Designing a minibinder against a Deinococcus PadR regulator

The target is a PadR family transcriptional regulator from Deinococcus, possibly just one domain of it. The site combines helix and strand surfaces with their neighboring loops.

Target sequence: MGTERATLNDMKLVRHLYDDLEAEHYGLALGRKSGLSTAALYTSLARLERMGWVVARWEDIDPVSAGRPARKYFRLTETGITGYQTNLQALTSPALRGKLI

Starting binder, a helical protein of 77 residues: DVVEIVKEDLNAIGQAVYAILETNGDSDSAIRRAKELLESSMRRVLKKAKDNPEAVKKAKKYFKYMKEELEELEEDQ

Co-folded model of the target and the binder:
């Protein structure tokens, strides 16, 4: 675990992945759902990959038959699921992080 | 088969377009560069396939899809 922390843009993006963990998510579609520009999208995806939260996979299709390129899909790793949950807790209970319960 | 003739080219072009989009920090510049690559690649592939109507049809469909996707991204920026 490096010193990088999930940003607001990262959490917007990850929420969509978290809401459907079994799906593989087309990268440009994630940008649209999250309201991120292409640059912001790929900046977030790069950080999330460095943090080990997401992995990418190319679609296995014949681009000639499909009439389009293979798409790049993303999904959360186990680290990403745990990281999202931890960051969500920190956002909902920041006062409790500094106190014994 | 004629479909196989253009398949390797289209695979490489698709990967190159997405690499441009992923590695540039400026969305407008990345989209412009991707469009330029797509146009030059289209001319090259269509010239290569010119005597084969099926290959031309398939290549045009692929390039139309890519052009439309880049135009949508440009409008969204």
């Amino acid at each position: 675990m490096g010193t990088e922390r999930a940003t607001l843009n990262d959490m917007k993006l990850v929420r969509h992945l978290y809401d459907d963990l079994e799906a593989e998510h087309y990268g440009l579609a994630l940008g649209r759902k999250s309201g991120l520009s292409t640059a912001a999208l790929y900046t977030s995806l790069a950080r999330l990959e460095r943090m080990g939260w997401v992995v990418a996979r190319w679609e296995d299709i014949d681009p000639v038959s499909a009439g389009r390129p293979a798409r790049k899909y993303f999904r959360l790793t186990e680290t990403g699921i745990t990281g999202y949950q931890t960051n969500l807790q920190a956002l909902t209970s920041p006062a409790l992080r500094g106190k014994l319960i | 088969d004629v479909v196989e003739i253009v398949k390797e080219d289209l695979n490489a072009i698709g990967q190159a377009v997405y690499a441009i989009l992923e590695t540039n920090g400026d969305s407008d510049s990345a989209i412009r560069r991707a469009k330029e690559l797509l146009e030059s690649s289209m001319r090259r592939v269509l010239k290569k396939a010119k005597d084969n109507p099926e290959a031309v049809k398939k290549a045009k469909k692929y390039f139309k899809y890519m052009k439309e996707e880049l135009e949508e991204l440009e409008e969204d920026q």

On the target, the site includes Tyr26 and Leu28, the stretch from Ser37 to Ala46, the strand residues Trp58 and Lys72, and the segment between those two. All structures and binding changes here come from a computational model, and none is measured. Each design mutates the template, meaning the best binder so far, and is compared with it.

Problem: Gln15, in the binder's first helix, has no consistent contact with the target. What happens with arginine in its place?

Solution: The modelled interface improves, and this design becomes the template. Arg15 rests against target Trp58, probably because its long chain and flat, charged tip suit an aromatic ring.

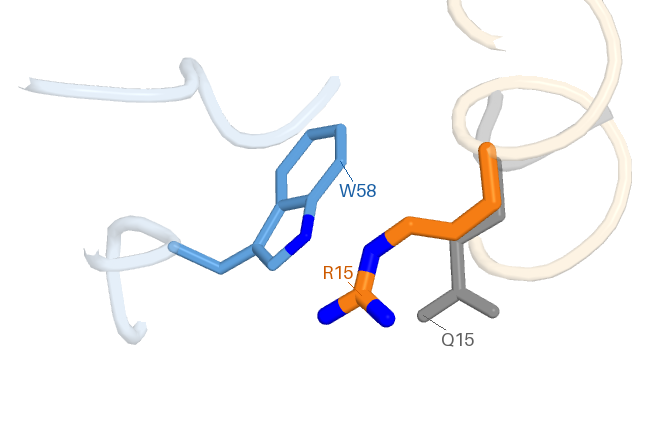
Arginine (orange) replaces binder Gln15 (gray) near Trp58, with the target in blue. Throughout, dashed lines are the polar contacts of just the one model drawn; the description keeps to bonds found in a majority of the models.

Problem: Binder Lys7 lies against target Asp62 and Pro63, Arg15 against target Trp58, and Asn24 hydrogen-bonds to target Thr43. What follows from aspartate in place of Lys7, glutamine in place of Arg15 and histidine in place of Asn24?

Solution: Predicted affinity decreases sharply, so the template stays. The model finds no reliable binding position. Aspartate may repel target Asp62, and glutamine undoes the earlier gain, but the mutations cannot be judged separately.

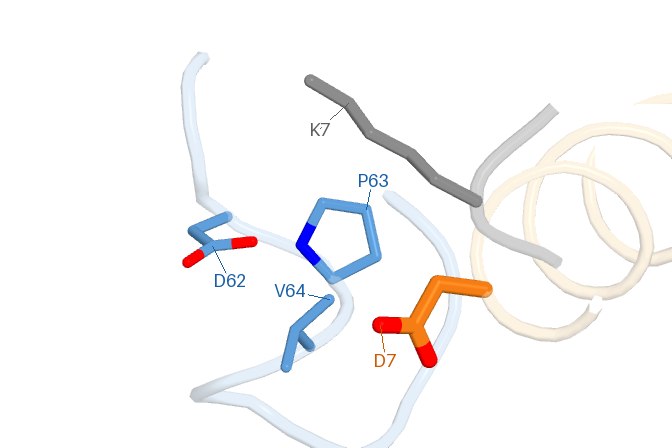
Aspartate in place of binder Lys7, with target Asp62, Pro63 and Val64.

Problem: Binder Val3 grazes target Val64, and Lys61 meets target Gly67. Binder Tyr65 covers target Arg68 and Pro69 and hydrogen-bonds to Arg71. How does a design fare with serine in place of Val3, arginine in place of Lys61 and leucine in place of Tyr65?

Solution: The modelled interface deteriorates badly, and the design is dropped. Its placement on the target is uncertain. Losing the tyrosine's broad ring is a plausible cause, though either other mutation could contribute.

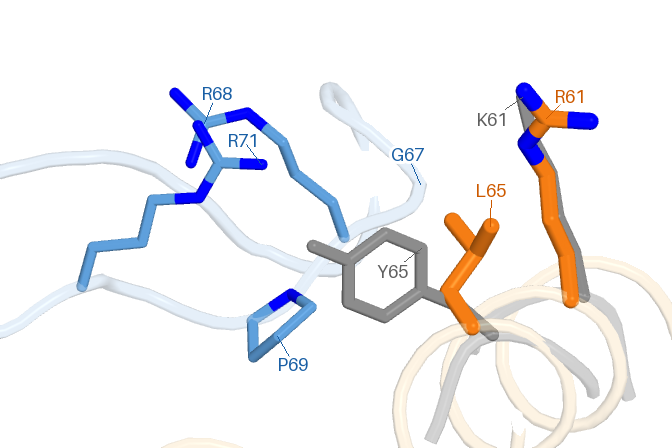
Leucine and arginine in place of binder Tyr65 and Lys61, with target Gly67, Arg68, Pro69 and Arg71.

Problem: Glu69, in the binder's third helix, hydrogen-bonds to target Tyr26 and touches Leu28. What does threonine do here?

Solution: Computed binding is about unchanged, and the template stands. Thr69 only brushes target Leu28 and Arg32, and binder Tyr18 also loses its bond to target Tyr26. These hydrogen bonds seem dispensable.

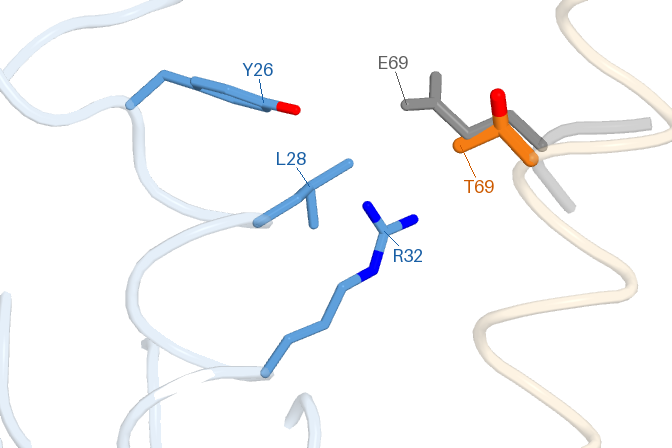
Threonine in place of binder Glu69, with target Tyr26, Leu28 and Arg32.

Problem: Asn24, in a binder loop, hydrogen-bonds to target Thr43. What is the effect of serine in its place?

Solution: The mutation is predicted to stabilize the complex and is carried forward. Ser24 has no lasting target contact, while binder Lys7 gains one with target Val64. The contacts do not clearly explain the gain, though a smaller loop residue may let the binder settle differently.

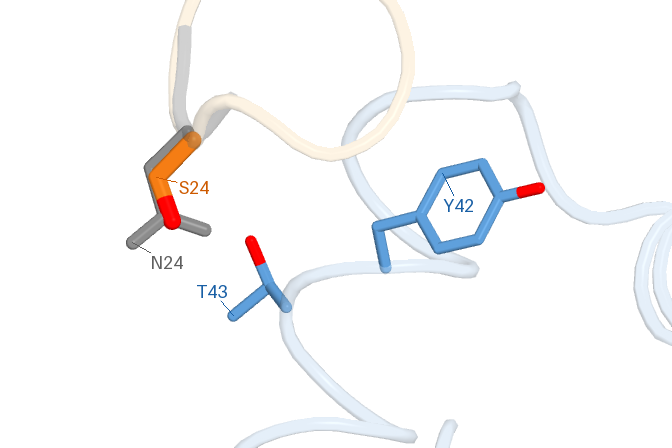
Serine in place of binder Asn24, with target Tyr42 and Thr43.

Problem: Binder Asp76 lightly touches target Arg32. How does leucine compare?

Solution: Predicted affinity holds about level, so Asp76 stays. Leu76 merely skims target Leu28 and Arg32, probably burying too little surface to matter. Elsewhere, binder Tyr18 shifts from target Tyr26 and Leu28 toward Tyr42 and Lys72.

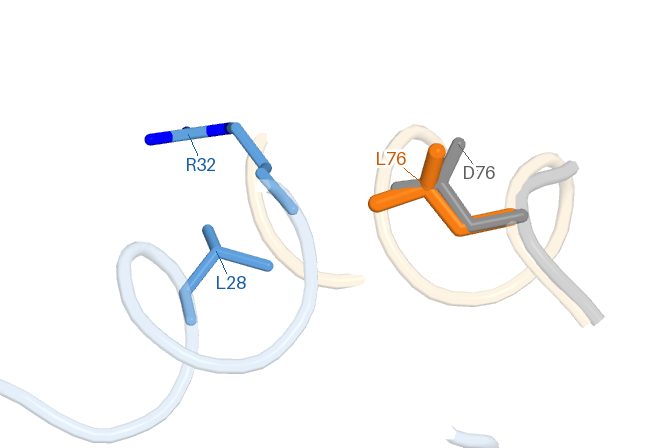
Leucine in place of binder Asp76, with target Leu28 and Arg32.

Problem: Binder Tyr18 hydrogen-bonds to target Tyr26 and presses against Leu28, Trp58 and Pro69. What comes of aspartate in its place?

Solution: Computed binding goes down steeply, and the template is unchanged. Asp18 keeps only the contact with target Trp58, and binder Gln77 leaves target Ser37. In this template, aspartate apparently gives up the ring's packing without finding a partner for its charge.

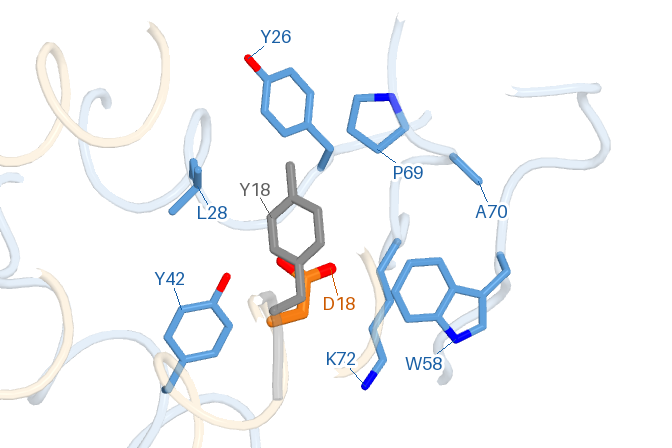
Aspartate in place of binder Tyr18, with target Tyr26, Leu28, Trp58, Pro69 and Lys72.

Problem: Gln77, the binder's last residue, touches target Ser37 and hydrogen-bonds to the backbone and side chain of Thr38. What if it becomes phenylalanine?

Solution: This is predicted to destabilize the complex greatly and is not kept. Phe77 makes only glancing contact with target Ser37. Its ring cannot replace the amide's hydrogen bonds, a likely handicap at this polar spot.

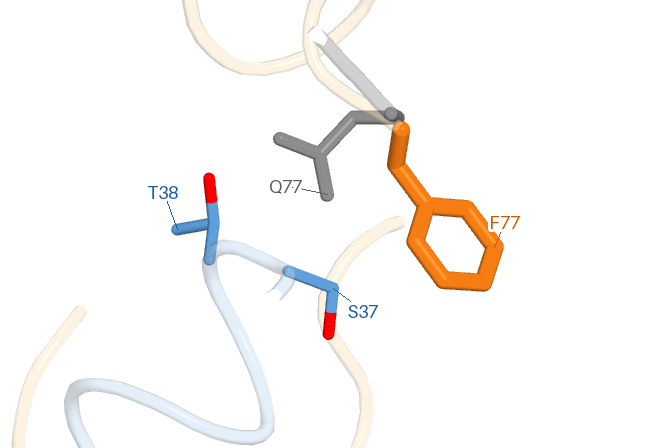
Phenylalanine in place of binder Gln77, with target Ser37 and Thr38.

Problem: Binder Glu22 leans on target Tyr42 and forms a salt bridge with Lys72. What happens with serine in its place?

Solution: Predicted affinity increases, giving a new template. Ser22 still touches target Tyr42. Binder Tyr18 moves from target Tyr26 and Leu28 to Tyr42 and Lys72, and binder Leu10 takes over from Lys7 against target Val64. The smaller side chain may allow a closer fit that outweighs the lost salt bridge.

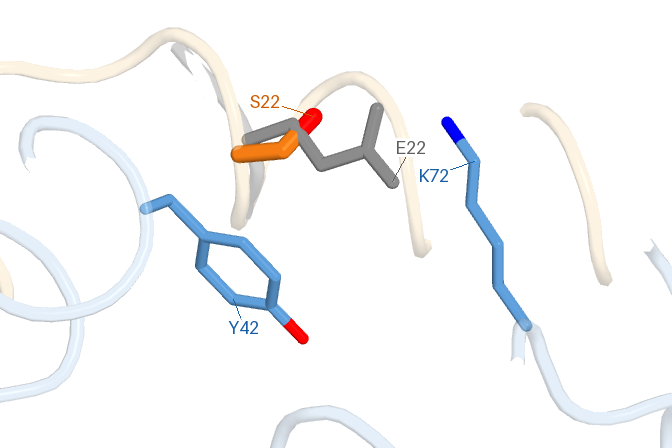
Serine in place of binder Glu22, with target Tyr42 and Lys72.

Problem: Binder Lys58 lies against target Val64. How does leucine perform there?

Solution: The modelled interface deteriorates severely, so lysine remains. No dependable arrangement of the complex emerges, leaving the cause unclear. Leucine seems a natural partner for valine, but lysine's flexible chain may fit where a branched one does not.

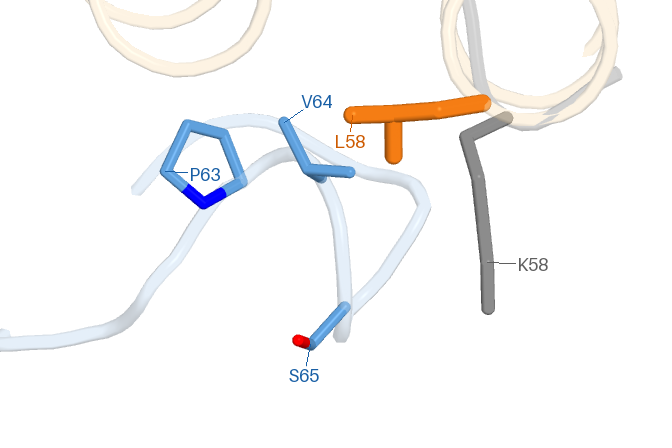
Leucine in place of binder Lys58, overlaid on the template's pose, with target Pro63, Val64 and Ser65.

Problem: Binder Asn11 touches target Pro63, and Tyr18 contacts target Tyr42, Trp58 and Lys72. Binder Ser27 hydrogen-bonds to the target backbone at Thr38 and Ala39. What follows from isoleucine in place of Asn11, aspartate in place of Tyr18 and glycine in place of Ser27?

Solution: Computed binding goes up, and all three mutations enter the template. Ile11 offers target Pro63 a nonpolar surface, while Gly27 scarcely reaches target Ala39. Asp18 touches target Trp58 and now forms a salt bridge with Lys72. Binder Leu21 moves from target Thr38 to Tyr42.

Why does aspartate fare differently this time? Binder Glu22, now gone, may have competed for target Lys72 and repelled the nearby acid. Still, no single mutation can take the credit.

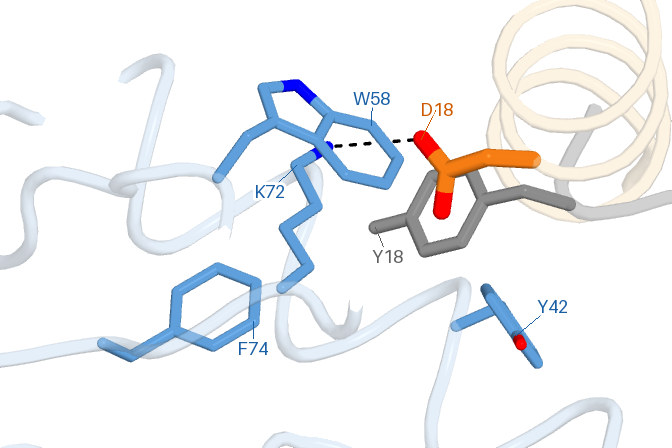
Aspartate in place of binder Tyr18, with target Tyr42, Trp58, Lys72 and Phe74.

Problem: Binder Leu21 sits against target Tyr42. What does tyrosine in its place do?

Solution: Predicted affinity decreases drastically, and the mutation is discarded. The model cannot place the binder with confidence. The larger ring may be too bulky for the space beside the target helix.

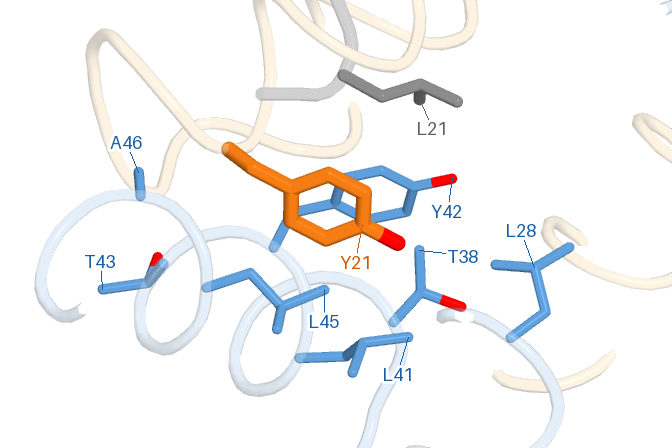
Tyrosine in place of binder Leu21, overlaid on the template's pose, with target Leu28, Thr38, Tyr42 and Ala46.

Problem: Binder Met66 rests on target Pro69. What changes with phenylalanine?

Solution: The modelled interface is about as good as before, and methionine stays. Phe66 also rests on target Pro69, suggesting that either nonpolar side chain serves. Binder Glu72 and Asp76 gain salt bridges to target Arg32, while binder Glu69 leaves target Leu28.

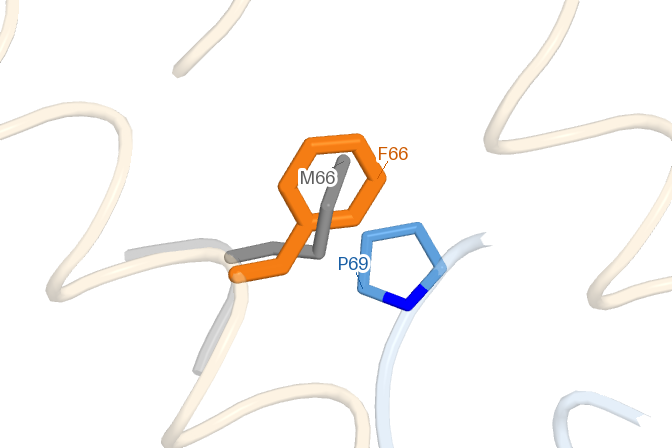
Phenylalanine in place of binder Met66, with target Pro69.

Problem: Binder Glu69 contacts target Leu28 and hydrogen-bonds to Tyr26. How does tyrosine fare in its place?

Solution: Computed binding goes down, so the template is retained. Tyr69 trades those contacts for a hydrogen bond to target Tyr42. Since threonine was tolerated earlier, the ring's bulk is a likelier problem than the lost bond.

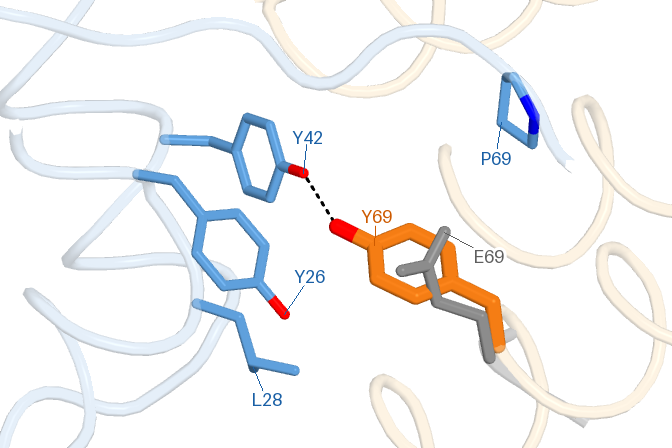
Tyrosine in place of binder Glu69, with target Tyr26, Leu28, Tyr42 and Pro69.

Problem: Binder Leu10 contacts target Pro63 and Val64, Arg15 meets target Trp58, and Lys61 meets target Gly67. What results from phenylalanine in place of Leu10, tryptophan in place of Arg15 and leucine in place of Lys61?

Solution: Together they are predicted to destabilize the complex substantially, and none is kept. Phe10 and Trp15 retain the old partners, but Leu61 hardly reaches target Gly67, and binder Tyr62 loses target Pro63 and Gly67. The added bulk may disturb the fit, though no one mutation can be blamed.

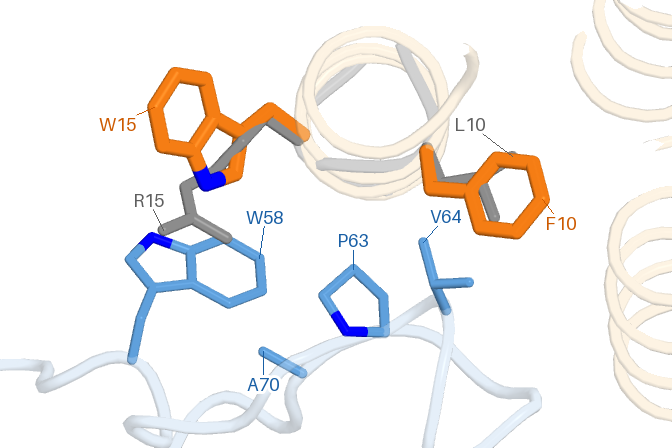
Phenylalanine and tryptophan in place of binder Leu10 and Arg15, with target Trp58, Pro63 and Val64.

Problem: Binder Leu21 is in contact with target Tyr42. What about valine here?

Solution: The modelled interface deteriorates, and leucine is kept. Val21 still meets target Tyr42, but binder Glu69 loses target Tyr26 and Leu28, while binder Glu72 and Asp76 pair with target Arg32. Taken with the tyrosine result, this suggests that leucine's intermediate size fits best.

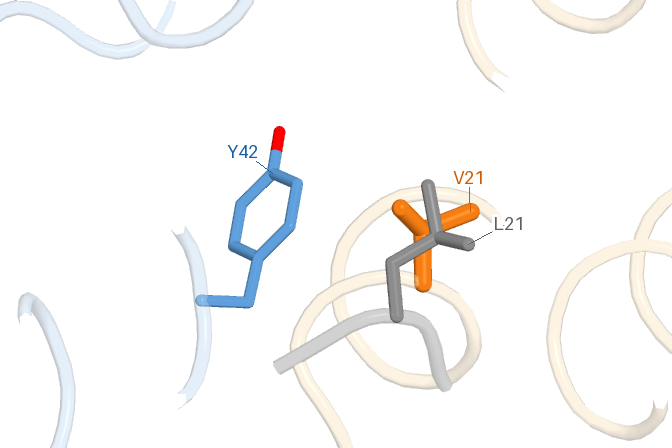
Valine in place of binder Leu21, with target Tyr42.

Problem: Binder Gln77 now touches target Thr38 and hydrogen-bonds to the backbone of Ala39. What happens with aspartate in its place?

Solution: Predicted affinity decreases, and the template stays. Asp77 hydrogen-bonds to target Thr38, but the bond to Ala39 disappears, as does the backbone bond from binder Asp76 to target Thr38. Polarity alone seems insufficient, and glutamine's reach and neutral amide may matter too.

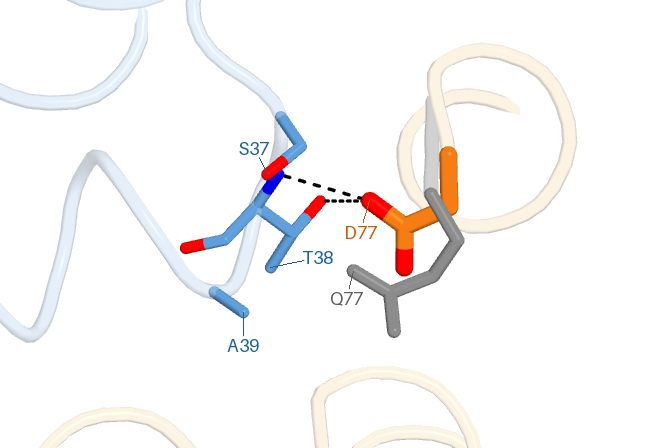
Aspartate in place of binder Gln77, with target Ser37, Thr38 and Ala39.

The best design overall carries Ile11, Arg15, Asp18, Ser22, Ser24 and Gly27. Its predicted binding is far better than that of the starting binder, and its interface is modelled with confidence.

Final sequence: DVVEIVKEDLIAIGRAVDAILSTSGDGDSAIRRAKELLESSMRRVLKKAKDNPEAVKKAKKYFKYMKEELEELEEDQ

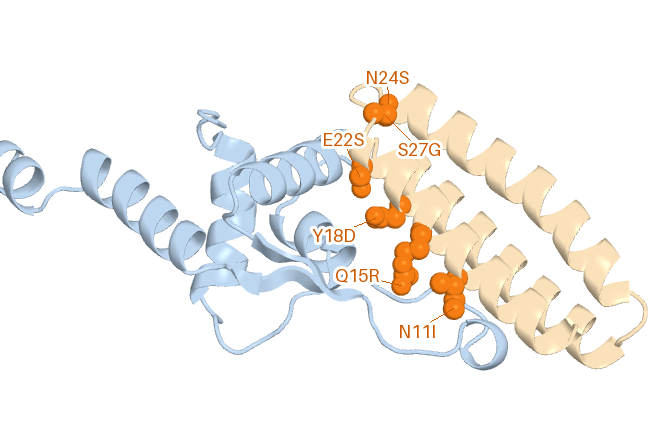
The whole final complex, with the target pale blue, the binder pale orange and side chains that differ from the start as orange spheres.

The predictions favor a binder that covers the target from Asp62 to Pro69. The first helix does this with Lys7 and the nonpolar Leu10 and Ile11, and the third with Lys58, Lys61, the rings of Tyr62 and Tyr65, and methionine or phenylalanine at 66. They also favor binder Arg15 against target Trp58, Leu21 against target Tyr42, and small residues at binder positions 22 and 24. At the far end, binder Leu73 meets target Leu28 and Thr38, and Gln77 suits the polar groups around target Thr38 and Ala39.

Binder Asp18, paired with target Lys72, is favored only in the design that also has Ser22, Ile11 and Gly27. Choices to avoid on these predictions are tyrosine or valine at binder position 21, leucine at 58, tyrosine at 69, and phenylalanine or aspartate at 77. Throughout, the model appears to reward side chains that fit their space more than added bulk or any single hydrogen bond.